# Designing a nanobody against an archaeal PadR-like regulator

The target is an archaeal transcriptional regulator of the PadR-like family.

Target sequence: MSQLPRELKKGLIELSILGILSRGRKYGLEIIKELDSLSNGFLKIKEGTLYPALHRMEARGLIESEWEIVESGIPRKYYKLTDEGIKKYEEGKKIWKVMVESMNNILGENDE

Starting nanobody, numbered sequentially along the chain: QVQLVESGGGLVQSGDSLRLSCTASGRAISDFGVGWYRQAPGKRRELVADISEEGDTDYADSVKGRFTISRDNTKDTVYLQMNSLKPEDTAVYYCNALLYRPEATYWGKGTQVTVSS

Backbone model:
Amino acid sequence: MSQLPRELKKGLIELSILGILSRGRKYGLEIIKELDSLSNGFLKIKEGTLYPALHRMEARGLIESEWEIVESGIPRKYYKLTDEGIKKYEEGKKIWKVMVESMNNILGENDE
Amino acid sequence: QVQLVESGGGLVQSGDSLRLSCTASGRAISDFGVGWYRQAPGKRRELVADISEEGDTDYADSVKGRFTISRDNTKDTVYLQMNSLKPEDTAVYYCNALLYRPEATYWGKGTQVTVSS
């Protein structure tokens, strides 16, 4: 079973979105595609999971969105990190590094 | 193409309950997640509850414990059960599909909920 408890999944999705947006602004389907490809399917999520997360992150001031008319004439909503979002991302990376090291020690993955 | 129609609003007193309905046509509601939003005068539209295609739910802090979102795929309907209503819950309530859309203009007319003290 590779599925995570719901609460852990929510935290991983948020940090993952911050990581994707740290590389540049994206629209929602790009985020879904990159989550899937970068995680080799582990973080394959549907729109019904992504958009509430984006909405709540925007309400918390971590990301902001802007509309852009693409060449087809259809408006597209792009998301990017705010200054607070960048701070949250850098903090999350540091915590993730500590968590990985700590769990490896506890689970004996570094045992010789 | 999917059409979502809100219903069930009304004028109620503080402490009352209401159940809103969001009925889909054009696509089976089982194919997408649904969000309930609200907009009070002079405020931005906010997401208050959401339910994924697989039935996972989440809520804004302001409504946790009072509102329950649920889906009935056989009726192509998503419900928002609103208990212990407060005057600050007064707003127009909208449902919308949680799908990629090129525009934010697919908002219906909504359903008015007014909670008097």
């Amino acid at each position: 079973m590779s599925q995570l408890p719901r609460e852990l999944k929510k935290g991983l999705i948020e940090l993952s979105i911050l990581g994707i947006l740290s590389r540049g602004r994206k629209y929602g389907l790009e985020i879904i595609k990159e989550l899937d490809s970068l995680s080799n399917g582990f973080l394959k999520i549907k729109e019904g999971t992504l958009y509430p997360a984006l909405h709540r992150m925007e309400a918390r001031g971590l990301i902001e969105s802007e509309w852009e008319i693409v060449e087809s004439g259809i408006p597209r909503k792009y998301y990017k990190l705010t200054d607070e979002g960048i701070k949250k991302y850098e903090e999350g990376k540091k915590i993730w590094k500590v968590m990985v090291e700590s769990m490896n020690n506890i689970l004996g993955e570094n045992d010789e | 193409q999917v059409q979502l129609v809100e219903s069930g609003g009304g004028l109620v007193q503080s402490g009352d309950s209401l159940r809103l309905s969001c009925t889909a046509s054009g696509r089976a509601i089982s194919d997408f997640g649904v969000g309930w939003y609200r907009q009070a005068p002079g405020k931005r539209r906010e997401l208050v509850a959401d339910i994924s295609e697989e039935g996972d739910t989440d809520y804004a802090d302001s409504v946790k414990g009072r509102f329950t979102i649920s889906r009935d795929n056989t009726k192509d309907t998503v419900y928002l059960q609103m208990n212990s209503l407060k005057p600050e819950d007064t707003a127009v309530y909208y449902c919308n599909a949680l799908l990629y859309r090129p525009e934010a203009t697919y908002w219906g007319k909504g359903t008015q909920v007014t909670v008097s003290s």

Every structure and every change in binding described here is computed, not measured.

## The CDR3 tip

Do the binder mutations Tyr100Met and Pro102Leu reduce predicted affinity? Yes, sharply, and no reliable pose emerges. In the starting template, Tyr100 packs against the target's Leu29, Tyr51 and Arg76 and hydrogen-bonds to Arg76, while Pro102 rests on the target's Ile74 and Pro75. Methionine lacks the hydroxyl and leucine frees the backbone, so either could be responsible.

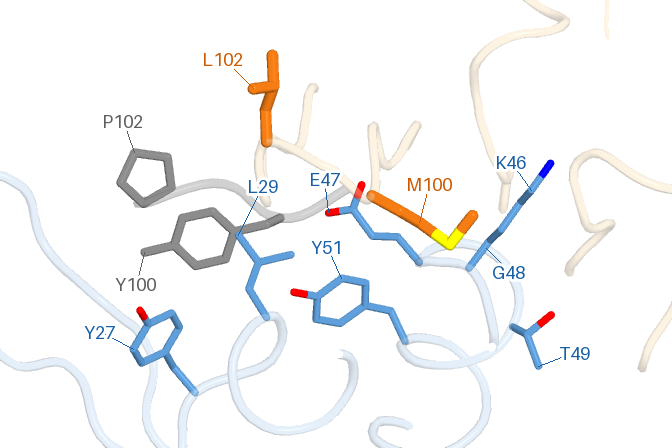
Tyr100Met and Pro102Leu on the template's pose near the target's Leu29, Glu47 and Tyr51, with old side chains gray, new ones orange and target residues blue. These views use one predicted model apiece and draw its polar contacts as dashes; the text goes by what most predictions agree on, which may be fewer bonds.

Can you tell me if Tyr100Ser with Pro102Tyr compromises binding? It doesn't; predicted binding strengthens greatly. Ser100 gives up the target's Arg76 but keeps the packing on Leu29 and Tyr51 and the backbone hydrogen bond to Glu47, adding a second bond to Glu47. Tyr102 makes no lasting contact. Elsewhere, binder Tyr37 gains a hydrogen bond to the target's His55, and binder Asp58 gains a salt bridge to the target's Arg6 and packing on Lys10. The loop may be letting the whole nanobody seat better. This variant becomes the template.

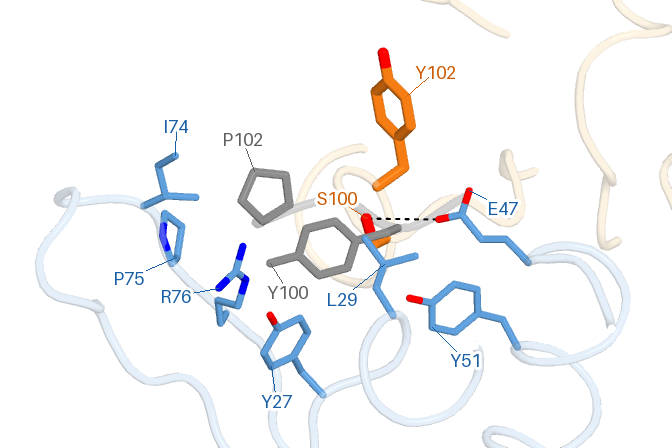
Tyr100Ser and Pro102Tyr beside the target's Leu29, Glu47, Tyr51, Ile74, Pro75 and Arg76.

## Around the target's Gly48 and Pro52

Before I order Asp50Ser with Ser52Leu, do they hurt binding? Yes, predicted binding suffers badly, with no dependable pose. In CDR2, Asp50 packs on the target's Pro52 and forms a salt bridge with Arg56, which serine cannot do. Binder Ser52 only grazes the target's Gly48 and Thr49, where leucine may be too bulky.

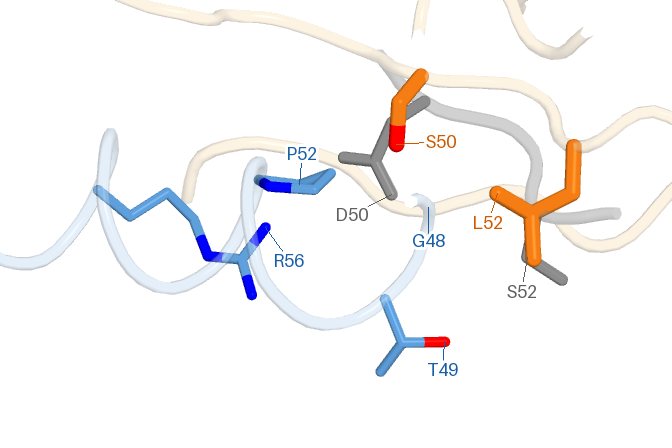
Asp50Ser and Ser52Leu with the target's Gly48, Thr49, Pro52 and Arg56.

Do Leu98Val and Leu99Tyr lower the modelled affinity? Yes, by a wide margin, and the pose becomes uncertain. Binder Leu98 covers the target's Gly48 and Pro52, a patch the shorter valine may not reach. Binder Leu99 only brushes the target's Glu47 and Tyr51, so it has less to lose.

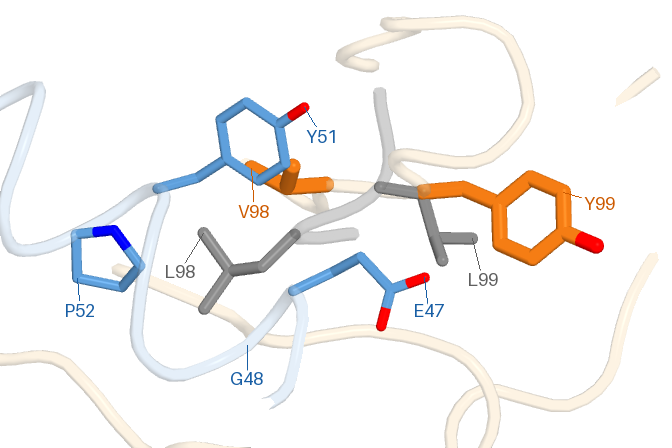
Leu98Val and Leu99Tyr near the target's Glu47, Gly48, Tyr51 and Pro52.

Is binding compromised by Ser52Asn with Glu103Asp? No, it is predicted to strengthen. Where serine hardly reached, Asn52 packs on the target's Gly48 and hydrogen-bonds to Thr49. The shorter Asp103 keeps the packing on the target's Tyr51 and the hydrogen bonds to His55 and Tyr79, but loses Lys77 and its salt bridge. Binder Asp58 also stops packing on the target's Lys10. The new contacts of Asn52 plausibly outweigh these losses, though neither mutation is tested alone. Both pass into the template.

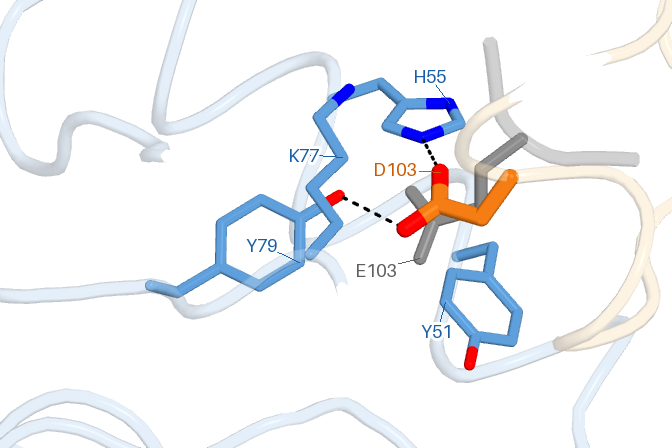
Glu103Asp among the target's Tyr51, His55, Lys77 and Tyr79.

## CDR1 and the polar contacts of the neighboring loops

Before Gly33Tyr and Asp103Glu go on the order sheet, do they harm binding? Yes, the prediction is far worse and gives no trustworthy pose. Glutamate at 103 bonded to the target's His55 and Tyr79 in earlier templates, so suspicion falls on the tyrosine. Binder Gly33 lies just within reach of the target's Gly48, perhaps leaving no room for a ring.

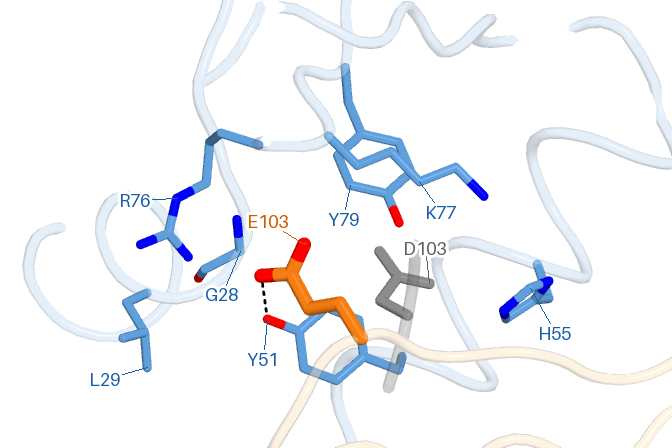
Asp103Glu near the target's Tyr51, His55, Lys77 and Tyr79.

Do Gly33Ser and Glu53Ile reduce the expected affinity? Yes, steeply, and the model finds no convincing pose. Binder Glu53 packs on the target's Lys46 and hydrogen-bonds to the backbone of Gly48, a bond isoleucine's side chain cannot make. Even serine might also crowd position 33.

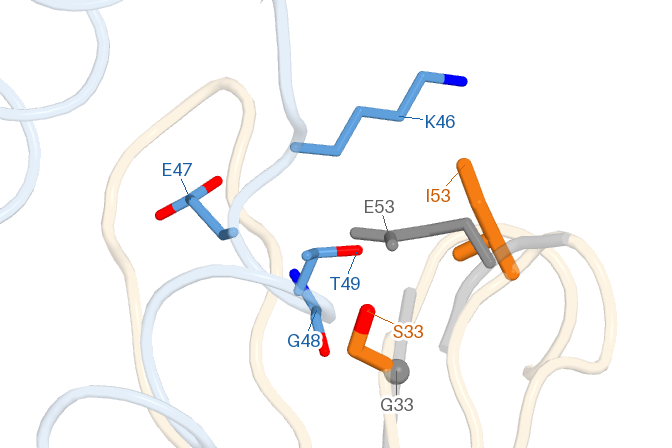
Glu53Ile and Gly33Ser on the template's pose, beside the target's Lys46, Glu47, Gly48 and Thr49.

Can you tell me whether Asp50Tyr with Asp103Thr compromises binding? Yes, severely in the prediction, which leaves the pose unresolved. Two binder carboxylates disappear together: one paired with the target's Arg56, the other bonded to His55 and Tyr79. Tyrosine is large and neutral, and threonine may be too short to bridge two partners.

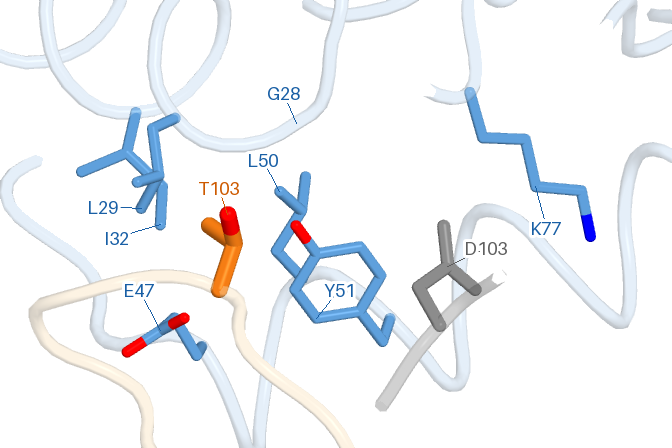
Asp103Thr on the template's pose, near the target's Leu29, Tyr51 and Lys77.

Before I order Asn52Thr with Ser100Ala, is there a cost to binding? Yes, a large predicted one, with no firm pose. In this template, Asn52 hydrogen-bonds to the target's Thr49 and Ser100 to the target's Tyr51. Threonine has less reach than asparagine and alanine has no hydroxyl, so both bonds may be lost.

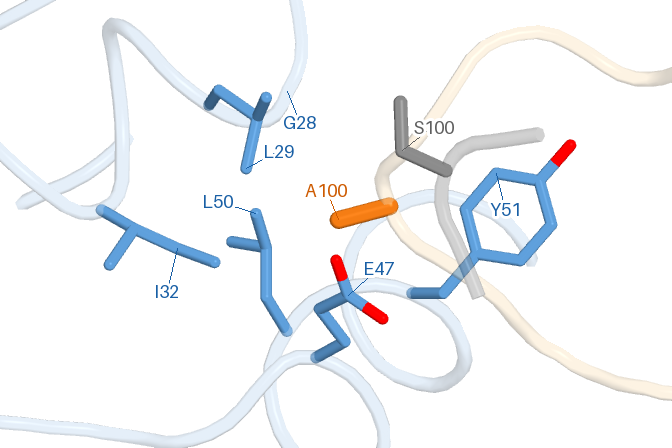
Ser100Ala beside the target's Leu29, Glu47 and Tyr51.

## The target's basic patch and the adjoining surface

Do Asp50Asn and Leu99Ile reduce predicted affinity? Yes, greatly, although a pose survives. Asn50 still packs on the target's Pro52 but loses the salt bridge to Arg56. Ile99 packs on the target's Glu47, and binder Ser100 shifts a hydrogen bond from the target's Tyr51 to Glu47. Since asparagine nearly matches aspartate in shape, the missing charge is the likeliest cause.

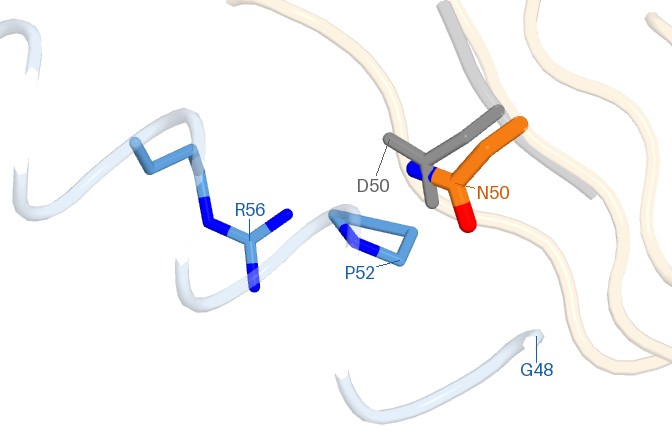
Asp50Asn with the target's Gly48, Pro52 and Arg56.

Does Leu98Ile with Ala104Val compromise binding? Yes, modelled binding falls heavily and no clear pose remains. Binder Leu98 now fits against the target's Gly48, Tyr51 and Pro52, while Ala104 lies on the target's Trp67. Both replacements stay hydrophobic but branch close to the backbone, which suggests that shape matters at one or both sites.

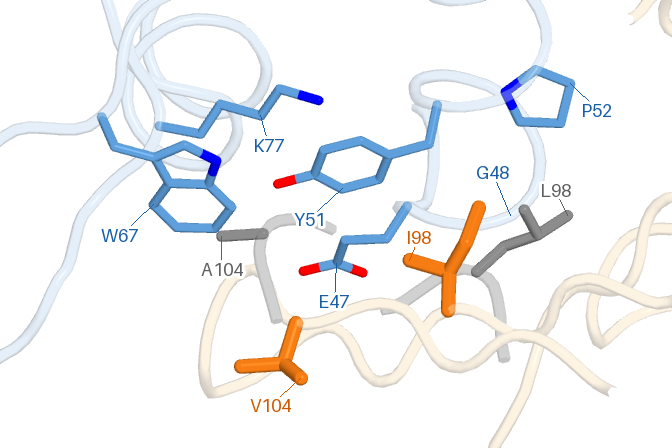
Leu98Ile and Ala104Val near the target's Gly48, Tyr51, Pro52 and Trp67.

Before I add Asp58Leu and Tyr59Phe to the order, do they hurt binding? Yes, predicted binding suffers greatly, without a credible pose. Binder Asp58 forms salt bridges with the target's Lys10 and Arg56, and leucine offers those charges nothing. Binder Tyr59 only skims the target's Arg56, so its hydroxyl is probably the smaller loss.

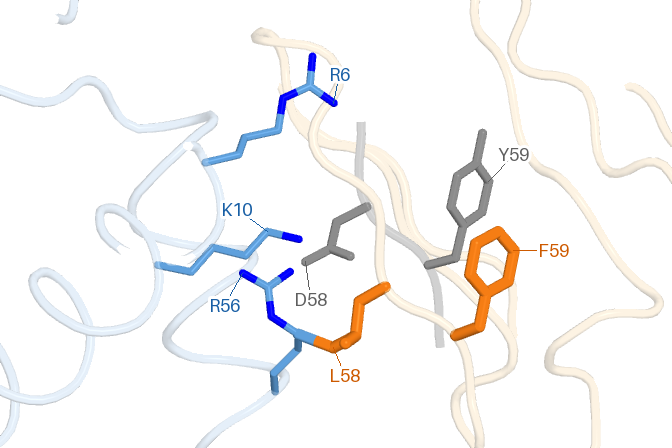
Asp58Leu and Tyr59Phe facing the target's Arg6, Lys10 and Arg56.

Do Asn52Thr and Asp56Ser lower the computed affinity? Yes, far below the template's, and the pose is again unreliable. Threonine once more puts the bond to the target's Thr49 at risk. Binder Asp56 packs on the target's Arg6, so serine also removes a negative charge beside a positive one.

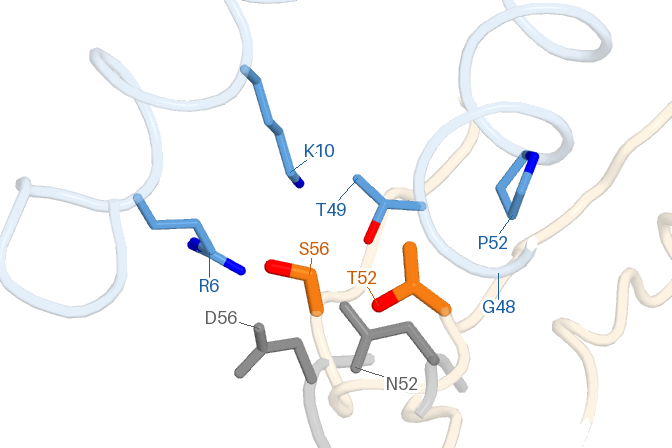
Asn52Thr and Asp56Ser with the target's Arg6, Lys10, Gly48 and Thr49.

## The CDR3 flanks and the CDR2 acids

Can you tell me if Leu99Tyr with Thr105Ile compromises binding? Yes, predicted binding is weaker, though a pose holds. Both positions go from marginal contact to packing, Tyr99 on the target's Glu47 and Ile105 on Trp67. However, binder Leu98 loses the target's Gly48, and Ser100 loses its hydrogen bond to the target's Tyr51. Extra packing at the edges seems to come at the center's expense.

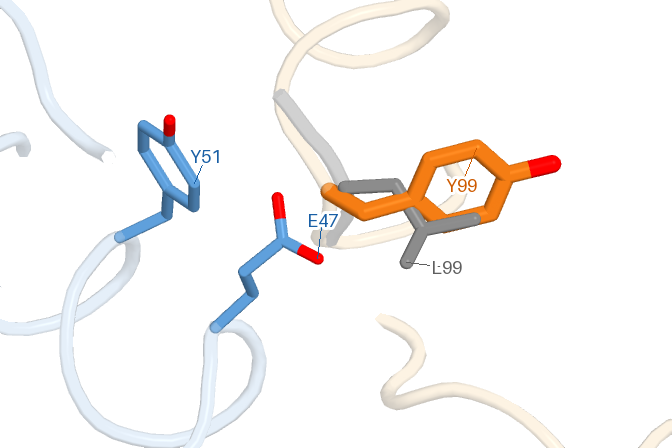
Leu99Tyr beside the target's Glu47 and Tyr51.

Before I order Leu98Ser with Ser100Asn, do they damage binding? Yes, the predicted loss is large, and no pose is well supported. Serine at 98 removes most of the nonpolar surface that meets the target's Gly48, Tyr51 and Pro52. Asparagine at 100 can still hydrogen-bond, but may not reproduce serine's geometry beside the target's Leu29 and Tyr51.

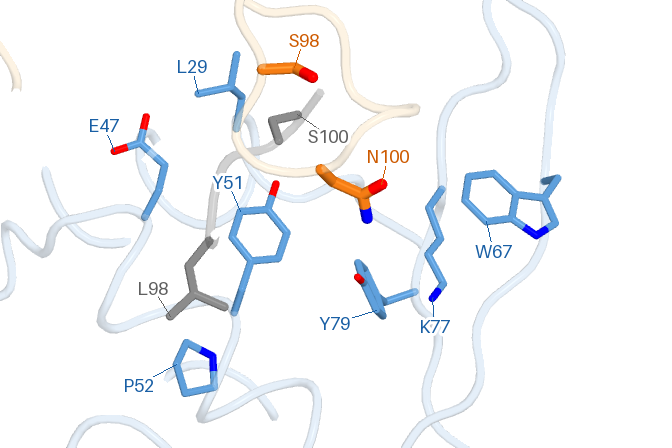
Ser100Asn and Leu98Ser near the target's Leu29, Glu47, Tyr51 and Pro52.

Do Asp50Gly and Glu53His reduce the expected affinity? Yes, drastically, leaving no settled pose. Glycine can neither pair with the target's Arg56 nor offer a side chain to Pro52. Histidine replaces an acid that suits the target's Lys46 and bonds to the Gly48 backbone. Either loss could account for the result.

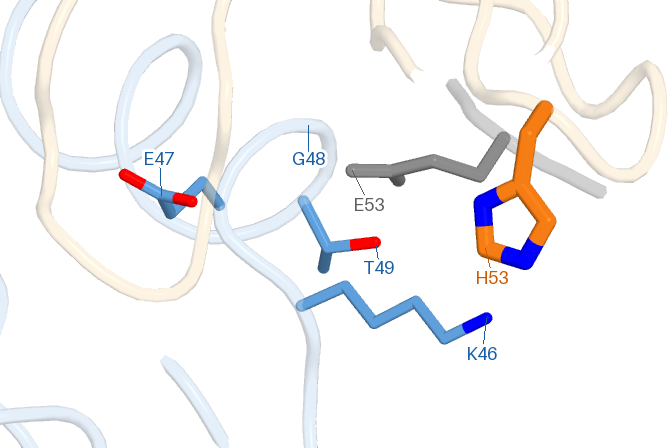
Glu53His on the template's pose, beside the target's Lys46, Glu47, Gly48 and Thr49.

Is binding compromised by Leu98Arg with Thr105Met? Yes, it is predicted to be much weaker, with no believable pose. Arginine brings a long, charged side chain to the largely nonpolar patch at the target's Gly48, Tyr51 and Pro52. Binder Thr105 hardly meets the target's Trp67, so the contacts say little about methionine's role.

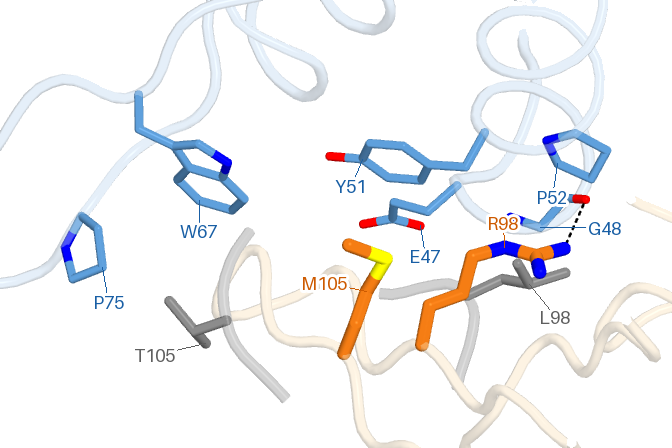
Leu98Arg and Thr105Met near the target's Gly48, Tyr51, Pro52 and Trp67.

## What this target wants from a binder

The best design carries Ser52Asn, Tyr100Ser, Pro102Tyr and Glu103Asp. Its predicted binding is far better than the starting nanobody's, and its modelled interface is moderately confident.

Final sequence: QVQLVESGGGLVQSGDSLRLSCTASGRAISDFGVGWYRQAPGKRRELVADINEEGDTDYADSVKGRFTISRDNTKDTVYLQMNSLKPEDTAVYYCNALLSRYDATYWGKGTQVTVSS

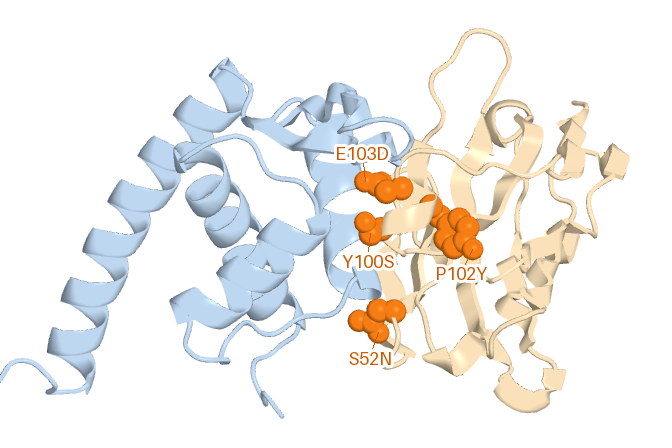
The final complex, with the target pale blue, the binder pale orange and side chains that differ from the start shown as orange spheres.

The predictions favor an acidic CDR2. Binder Asp50 and Asp58 pair with the target's Arg56, and Asp58 also with Lys10. Binder Glu53 and Glu54 meet the target's Lys46, and binder Asp56 lies against the target's Arg6. Asparagine at 52 adds a hydrogen bond to the target's Thr49.

In CDR3, they favor leucine at 98 over the target's Gly48, Tyr51 and Pro52, and serine at 100 beside Leu29, Glu47 and Tyr51. They also favor an acid at 103 for the target's His55 and Tyr79, and alanine at 104 against Trp67. Tyr102 accompanies the largest predicted gain without a steady contact of its own. In the framework, Tyr37 bonds to the target's His55, and Leu47 packs on the target's Pro52 and Arg56.

The predictions disfavor neutralizing the CDR2 acids, replacing Leu98, adding a side chain at 33, and enlarging 99 and 105 together. Because every variant changes two residues, these preferences are inferred from pairs, and they are best supported at binder positions 50 and 98, where several different replacements all fare much worse.